# Reading an antibody interface through side-chain replacements

The target is a cyclic nucleotide-binding domain-containing protein, possibly just one domain of it.

Target sequence: MEPISLTTALASFSERWSPRIVTAVNDYDVRVAKVEGEHVWHVHDHTDEFFLVLSGELRIGLRGPSGERTVVLPRGSVFTVPRGTEHKPYAPVPTEILLFEPTGTLTVGDRHDPVPDHVDATTGHTLA

The binder is an antibody Fv, starting as: VH: QVQLQQSGAELMNPGASVKISCKSTGYNFRLTVIEWVKQRPGHGLEWMGEILLNVGSVNHNEKFKGKAIFTADASSNTAYMELSSLTSEDSAVYYCARTDFNVDTLKQYWGQGTLVTVSA VL: DVLMTQTPLSLPVSLGDQASISCRSSQTLGYSDGNAYLEWYLQKPGQSPKLLIYKASELYSGVPDRVSGSGSGTDFTLKISRVEAEDLGVYYCFQRVDFKFTFGGGTKLEIK

Here is the predicted structure of the unmutated complex.
Amino acid sequence: MEPISLTTALASFSERWSPRIVTAVNDYDVRVAKVEGEHVWHVHDHTDEFFLVLSGELRIGLRGPSGERTVVLPRGSVFTVPRGTEHKPYAPVPTEILLFEPTGTLTVGDRHDPVPDHVDATTGHTLA
Amino acid sequence: QVQLQQSGAELMNPGASVKISCKSTGYNFRLTVIEWVKQRPGHGLEWMGEILLNVGSVNHNEKFKGKAIFTADASSNTAYMELSSLTSEDSAVYYCARTDFNVDTLKQYWGQGTLVTVSA
Amino acid sequence: DVLMTQTPLSLPVSLGDQASISCRSSQTLGYSDGNAYLEWYLQKPGQSPKLLIYKASELYSGVPDRVSGSGSGTDFTLKISRVEAEDLGVYYCFQRVDFKFTFGGGTKLEIK
């Protein structure tokens, strides 16, 4: 097994909101993605979703009983969206992120708003 | 049972600063919001702002930006509000409230209030 | 800012009466998820505010079901079907749009 360079992995694709699986730990995928603009409001009913910002700035809209909040994640920040929490990631600038979540987790979750054309509804792509 | 305990009453001189604490007991959820509310004697309620205890993110009512600074110590489940450049208009009861954001059913808890009196 | 106007400012009642309190916002409170984040609070003398209703119509845990909330858009109403002594105090509506969160001016529910 050779180490995987995140820099090389991120350079190998250009699609936004279309995560690549770089490695696995137990039943979890480690994924990387390029993001800019808005994802879609969605929820994972049974899985938490971990974010690490590698470059740029990620913002995550969160919905709860008392309304919406926004969490701002600069480079080097981590945050876990708990299962059952409706959220929408978005990036005001080109941003690179790492995700850690169970293998087979759909990018748009179990329930979601209509998926816009720029969002890839996938369980993740392999690096090619 | 979650309880919010605020620091005690403060008698302050004009121009001074004061820091009020709000200690939460009980559960810590991954996303806990501490909101601050002002009530001047004989007046209604004013939302001042909030801090997301787990991450330190702050959202202000613009009216209080520069007047109030919100901080938190997540390890002790304590939020703080610091008021600067005190005037008679800052004489009020200040409440903190905890909202556990990431639950399906809203859970909200209030502190007992902290009276701040700014004298001449 | 979102202005919240409550009417009436004072509502004298007899115990057992129905009470109705109105809250009007200067702009629509509906969110993209279809919810109106409008809350109702009761504050008794010397006490902290207590949440009664959230999302315009959802009853907070422990609040008696004689209390109800309704409305959408800019017009919201709190009703108490049979006023009891424990219902007396000042009622506030509160809206949560874009961190411009504002309370109404309050309505004092008091005995005639």

The site centers on a target loop, Gly64 to Gly67, and its flanking strands, which carry charged Arg63, Glu68 and Arg69. Nearby, target Leu62, Val71, Phe79 and Pro82 offer nonpolar surface.

Antibody residues are marked heavy or light and numbered sequentially along each chain; unmarked residues belong to the target. Each variant is compared with its parent, the best design so far. All structures and binding effects here are computed predictions, not measurements.

## Variant 1

The replacements are heavy Arg30 to Gln, heavy Asn102 to Asp and heavy Leu106 to Phe. The arginine forms a salt bridge with Asp48 and touches Pro82, the asparagine has no steady partner, and the leucine rests on Pro65.

The modelled interaction is essentially unchanged, so the parent stays. Heavy Gln30 hydrogen-bonds to the Thr80 backbone, heavy Asp102 grazes the loop, heavy Phe106 covers Pro65 and Ser66, and heavy Glu35 pairs with Arg69. These gains may offset the lost salt bridge.

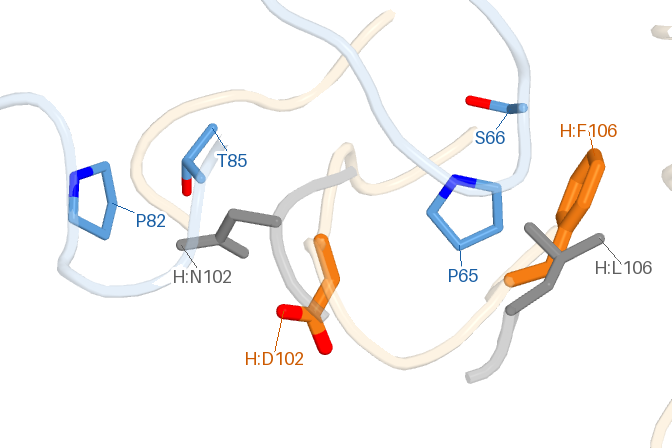
Heavy Leu106 to Phe and heavy Asn102 to Asp near Pro65 and Ser66, with old side chains gray, new ones orange and target residues blue. The close-ups each come from a single predicted structure, whose polar contacts are dashed; some don't hold up in repeat predictions, and the text doesn't count them.

## Variant 2

This variant combines heavy Leu52 to Phe, light Tyr54 to Gln and light Phe101 to Tyr. Originally, the leucine brushes Thr70 and Val71, the tyrosine lies against Pro65, and the phenylalanine just reaches Arg69.

The set is computed to be strongly unfavorable, and no reliable pose emerges. Aromatic rings pack well against proline, so losing light Tyr54 is a plausible, though unisolated, cause.

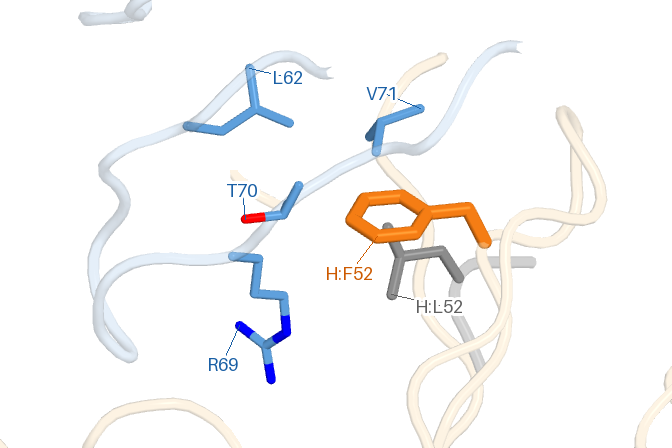
Heavy Leu52 to Phe beside Leu62, Arg69, Thr70 and Val71.

## Variant 3

Heavy Arg30 to Val changes the partner of Asp48, light Glu39 to Gly removes a side chain grazing Ser66, and light Tyr54 to Trp enlarges the ring on Pro65.

The modelled interaction gets much weaker, with no trustworthy placement. Valine cannot offer the polar contacts of arginine or glutamine, glycine may loosen its surroundings, and tryptophan may crowd the proline.

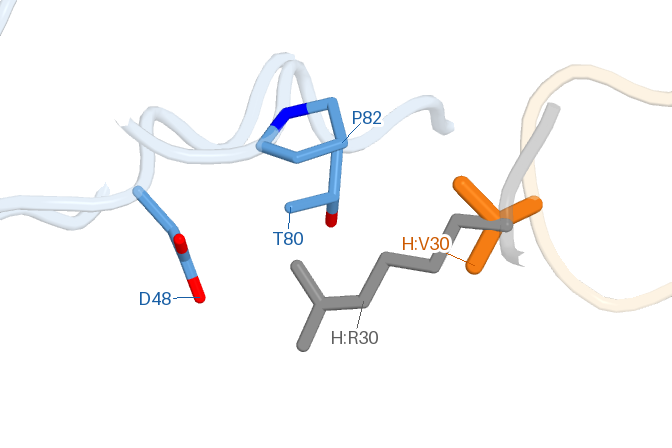
Heavy Arg30 to Val near Asp48, Thr80 and Pro82.

## Variant 4

Heavy Phe101 to Tyr alters a ring touching Leu62, Arg63, Gly64 and Arg69. It comes with light Asp33 to Trp, against Arg63, and light Tyr37 to Phe, along Pro65 to Gly67.

Together they are computed to be highly unfavorable. The pose is uncertain, so we cannot separate the added hydroxyl, the removed hydroxyl and the bulky tryptophan.

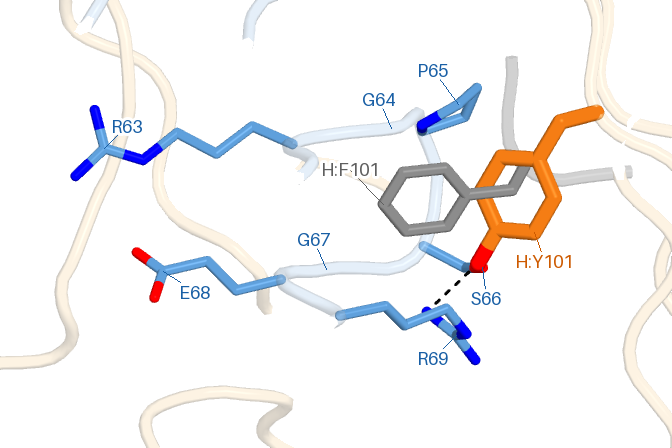
Heavy Phe101 to Tyr beside the stretch from Arg63 to Arg69.

## Variant 5

Here the replacements are light Tyr31 to Ala, light Asp33 to Asn and light Val97 to Lys. The tyrosine leans on Glu68, the aspartate touches Arg63 but sits near negative Glu68, and the valine has no lasting contact.

The modelled interaction gets much stronger, and this becomes the parent. Light Asn33 keeps Arg63 and hydrogen-bonds to Glu86, while light Ala31 and light Lys97 only skim the target. Elsewhere, heavy Glu35 pairs with Arg69 and heavy Asn59 bonds to the Thr70 backbone, although light Tyr37 leaves Pro65 and Ser66. Less repulsion near Glu68 probably helps, but the credit belongs to the set.

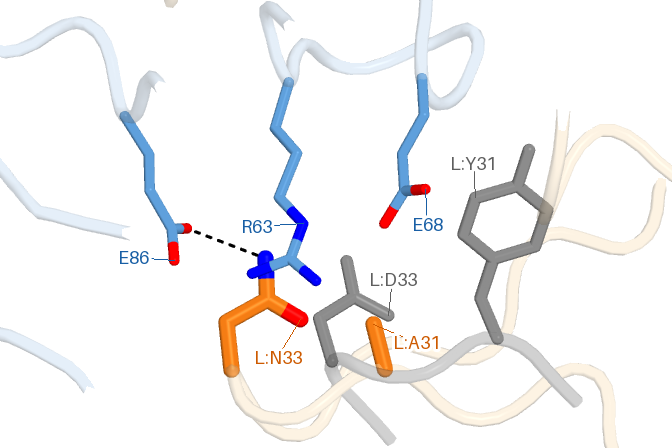
Light Asp33 to Asn and light Tyr31 to Ala near Arg63, Glu68 and Glu86.

## Variant 6

Heavy Glu50 to Arg reverses a charge paired with Arg69. Alongside it, heavy Leu52 to Gly removes a side chain on Val71, and light Tyr37 to Asn shortens one on Gly67 and Glu68.

The result is a far weaker modelled interaction without a dependable pose. Repulsion between heavy Arg50 and Arg69 is a likely contributor, as is lost packing.

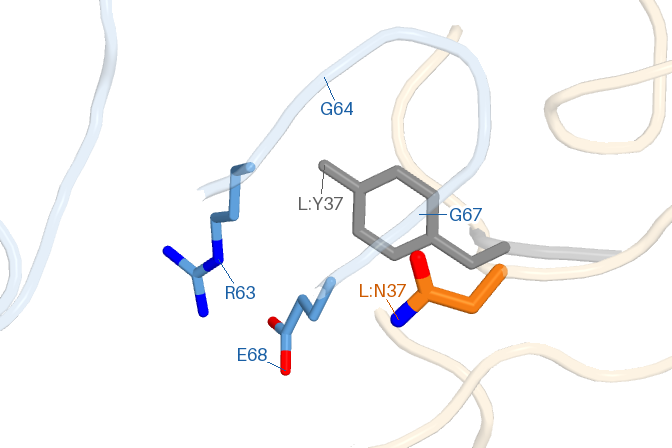
Light Tyr37 to Asn near Gly67 and Glu68, with the variant overlaid on the parent's pose.

## Variant 7

Light Ser32 to Thr, light Asn33 to Lys and light Tyr37 to Arg all fall in one loop. In the parent, the serine hydrogen-bonds to Arg63 and Asp113, the asparagine engages Arg63 and Glu86, and the tyrosine covers Gly67 and Glu68.

This combination is computed to be very unfavorable. Its contacts cannot be assigned reliably, but the added positive charges may repel Arg63.

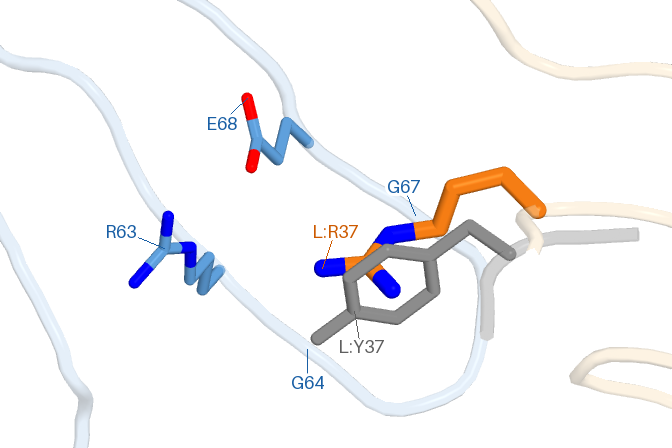
Light Tyr37 to Arg beside Arg63, Gly64, Gly67 and Glu68.

## Variant 8

Heavy Ser57 to Phe replaces a hydrogen-bond partner of the Val72 backbone. It is joined by light Tyr37 to Ser, over Gly67 and Glu68, and light Phe101 to His, at the edge of Glu68 and Arg69.

The modelled interaction weakens sharply, leaving the pose unresolved. Phenylalanine lacks serine's hydroxyl, and serine cannot fill a tyrosine's space; either could matter.

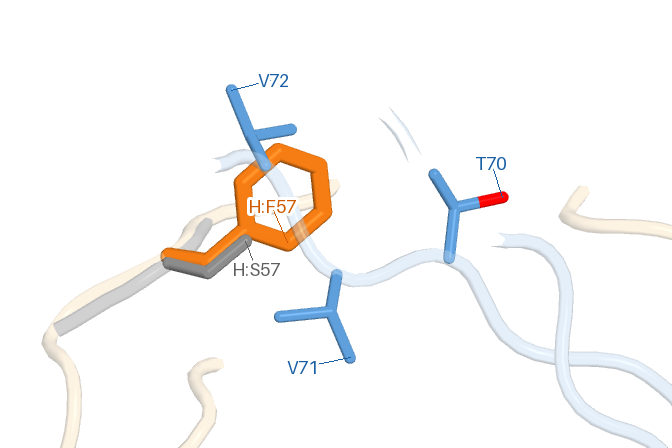
Heavy Ser57 to Phe near Thr70, Val71 and Val72, superimposed on the parent's pose.

## Variant 9

Heavy Leu52 to Phe returns, now with heavy Val103 to Lys. The leucine contacts Val71, while the valine hardly reaches Gly84 and Thr85.

The pair is computed to be favorable and is carried forward. Heavy Phe52 spreads across Arg69, Thr70 and Val71, heavy Lys103 settles against Gly84 and Thr85, and light Lys97 gains a salt bridge with Glu68. Larger side chains seem to fill loosely packed space. This also suggests that variant 2 suffered from its light-chain replacements, although its parent differs.

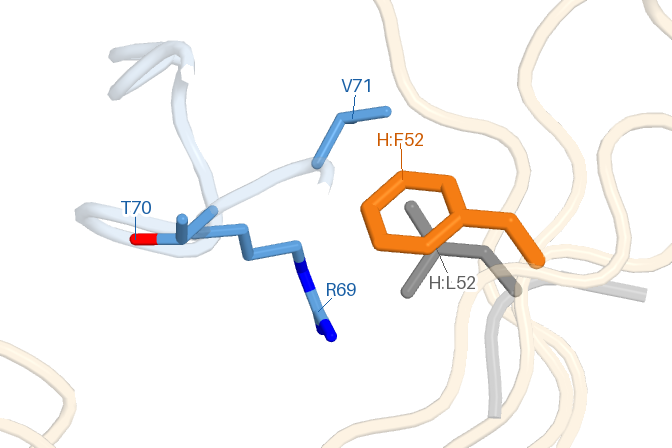
Heavy Leu52 to Phe alongside Arg69, Thr70 and Val71.

## Variant 10

Heavy Leu31 to Ile reshapes a contact with Phe79, and light Lys97 to Tyr exchanges the salt-bridge partner of Glu68.

The computed effect is about neutral, and the parent is retained. Heavy Ile31 reaches both Phe79 and Pro82, while heavy Val55 leaves Phe79. Light Tyr97 still lies against Glu68, so the salt bridge may be dispensable or offset by packing.

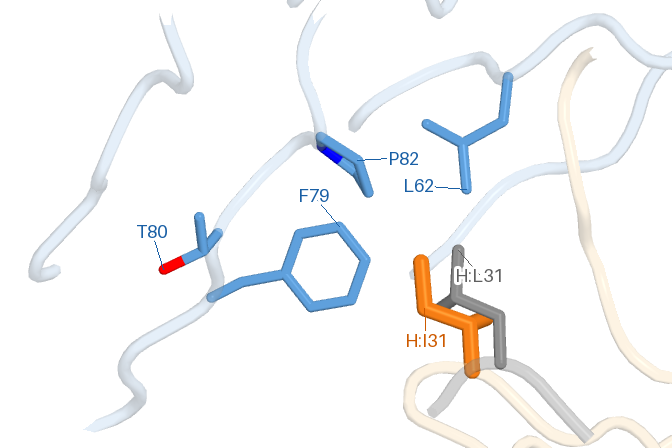
Heavy Leu31 to Ile among Leu62, Phe79, Thr80 and Pro82.

## Variant 11

Heavy Glu35 to Gln neutralizes a partner of Arg69. With it come heavy Ser57 to Phe, at Val71 and the Val72 backbone, and light Tyr37 to His, at Gly67 and Glu68.

The modelled interaction becomes far weaker, and no convincing pose is found. Losing the charge pair may hurt, but the other two positions also change in variant 8, so they remain suspects.

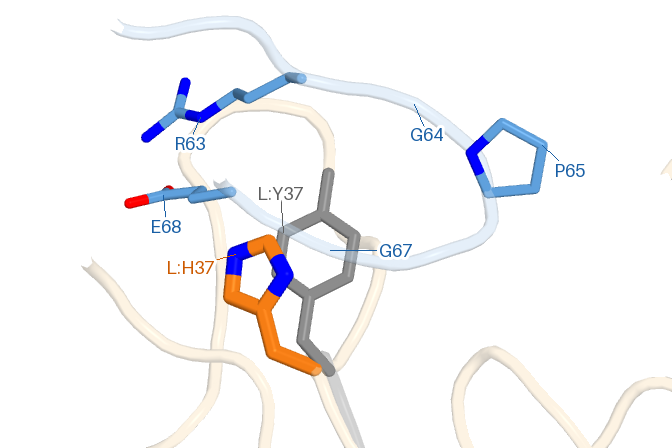
Light Tyr37 to His near Gly67 and Glu68, placed on the parent's pose.

## Variant 12

Light Gly30 to Gln, at a position without steady contact, accompanies light Arg96 to Gly. That arginine touches Ser66, shares a backbone hydrogen bond with Glu68 and sits near positive Arg69.

Modelled binding holds about level, so neither replacement is kept. The backbone bond survives, as it needs no side chain, and light Gln30 finds no partner. Light Glu39 now meets Ser66, which, with reduced repulsion, may balance the lost packing.

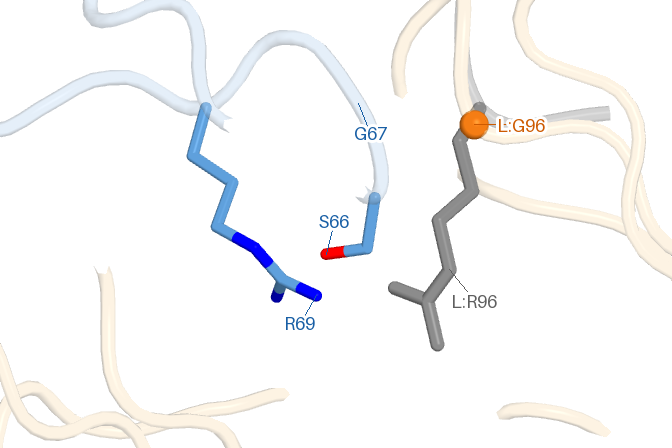
Light Arg96 to Gly near Ser66, Gly67 and Arg69.

## Variant 13

This variant carries heavy Val55 to Thr, heavy Ser57 to Arg and heavy Phe101 to Met. The valine touches Phe79, the serine engages Val71 and Val72, and the phenylalanine spans Leu62 to Gly64 plus Arg69.

The set is computed to be unfavorable. Heavy Arg57 bonds to the Val72 and Val78 backbones, but heavy Thr55 loses Phe79, heavy Met101 keeps only Arg69, and heavy Phe52 slips off Arg69 and Thr70. The hydrogen bonds apparently do not repay the combined loss of packing.

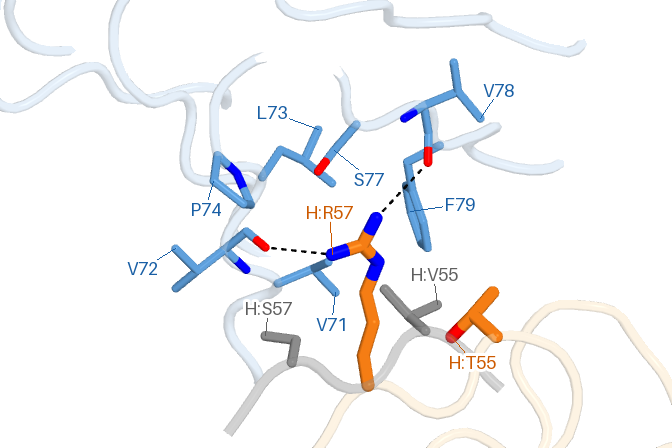
Heavy Ser57 to Arg and heavy Val55 to Thr near Val71, Val72, Val78 and Phe79.

## Variant 14

Heavy Leu31 to Val shortens a side chain on Phe79, and heavy Glu35 to Lys reverses a charge facing Arg69.

A much weaker modelled interaction follows, and the pose shifts. Neither new residue holds a steady contact, heavy Glu50 loses Arg69 too, and heavy Phe52 slides from Val71 to Val72. Charge reversal is the likelier driver, though it is not tested alone.

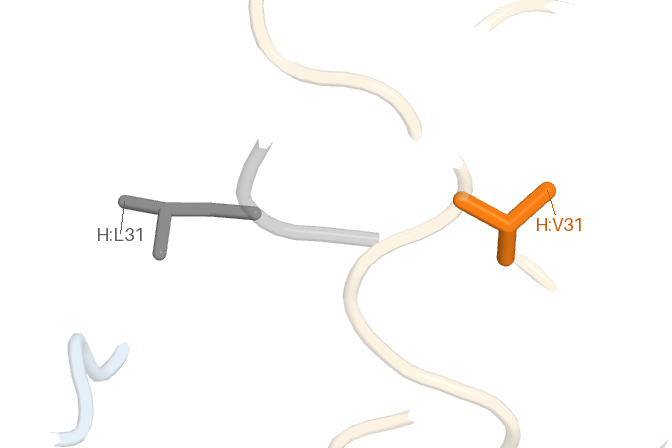
Heavy Leu31 to Val, with the parent laid onto the new pose and no target residue close enough to draw.

## Variant 15

The replacements are heavy Phe101 to Ile, light Arg96 to Ser and light Phe99 to Tyr. The heavy-chain ring covers Leu62 to Gly64 and Arg69, the arginine meets Ser66 and Glu68 near Arg69, and the light-chain ring currently lacks a steady contact.

The modelled interaction gets stronger, and all three are kept. Light Ser96 hydrogen-bonds to the Ser66 backbone and retains the backbone bond with Glu68. Light Tyr99 lies against Arg69 and Thr70, bonding to the latter's backbone, and light Glu39 bonds to Ser66. Heavy Ile101 touches only Arg69, so the ring's wider reach is not essential here. New hydrogen bonds and less positive charge near Arg69 plausibly explain the gain.

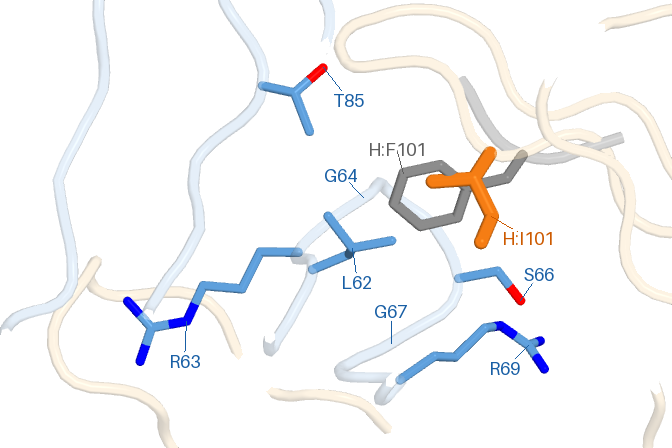
Heavy Phe101 to Ile near Leu62, Arg63, Gly64 and Arg69.

## What this target wants

The best design is variant 15, which inherits the replacements of variants 5 and 9 and is predicted to bind far more strongly than the start.

Final sequence: VH: QVQLQQSGAELMNPGASVKISCKSTGYNFRLTVIEWVKQRPGHGLEWMGEIFLNVGSVNHNEKFKGKAIFTADASSNTAYMELSSLTSEDSAVYYCARTDINKDTLKQYWGQGTLVTVSA VL: DVLMTQTPLSLPVSLGDQASISCRSSQTLGASNGNAYLEWYLQKPGQSPKLLIYKASELYSGVPDRVSGSGSGTDFTLKISRVEAEDLGVYYCFQSKDYKFTFGGGTKLEIK

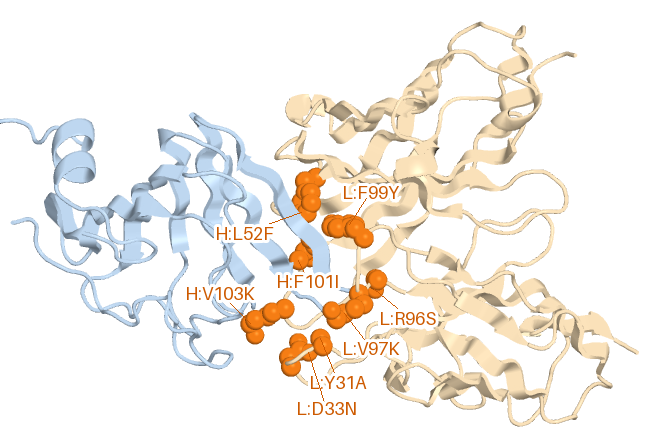
The whole final complex, with the target pale blue, the binder pale orange and side chains that differ from the start as orange spheres.

The predictions favor matched charges: acids at heavy 35 and 50 for Arg69, and neutral polar side chains at light 32 and 33 for Arg63, Glu86 and Asp113. Light 97 accepts lysine or tyrosine beside Glu68. The target's exposed backbone suits hydrogen bonds from heavy Ser57, heavy Asn59, light Ser96 and light Tyr99.

For packing, they favor nonpolar side chains at heavy 31, 52 and 55 over Leu62, Val71 and Phe79, and at heavy 101 against Arg69, with tyrosines at light 37 and 54 along the loop.

They disfavor positive charge at heavy 35 or 50, bulk at heavy 57, and replacing either of those tyrosines. Because the replacements always come in groups, each single-position preference remains an inference.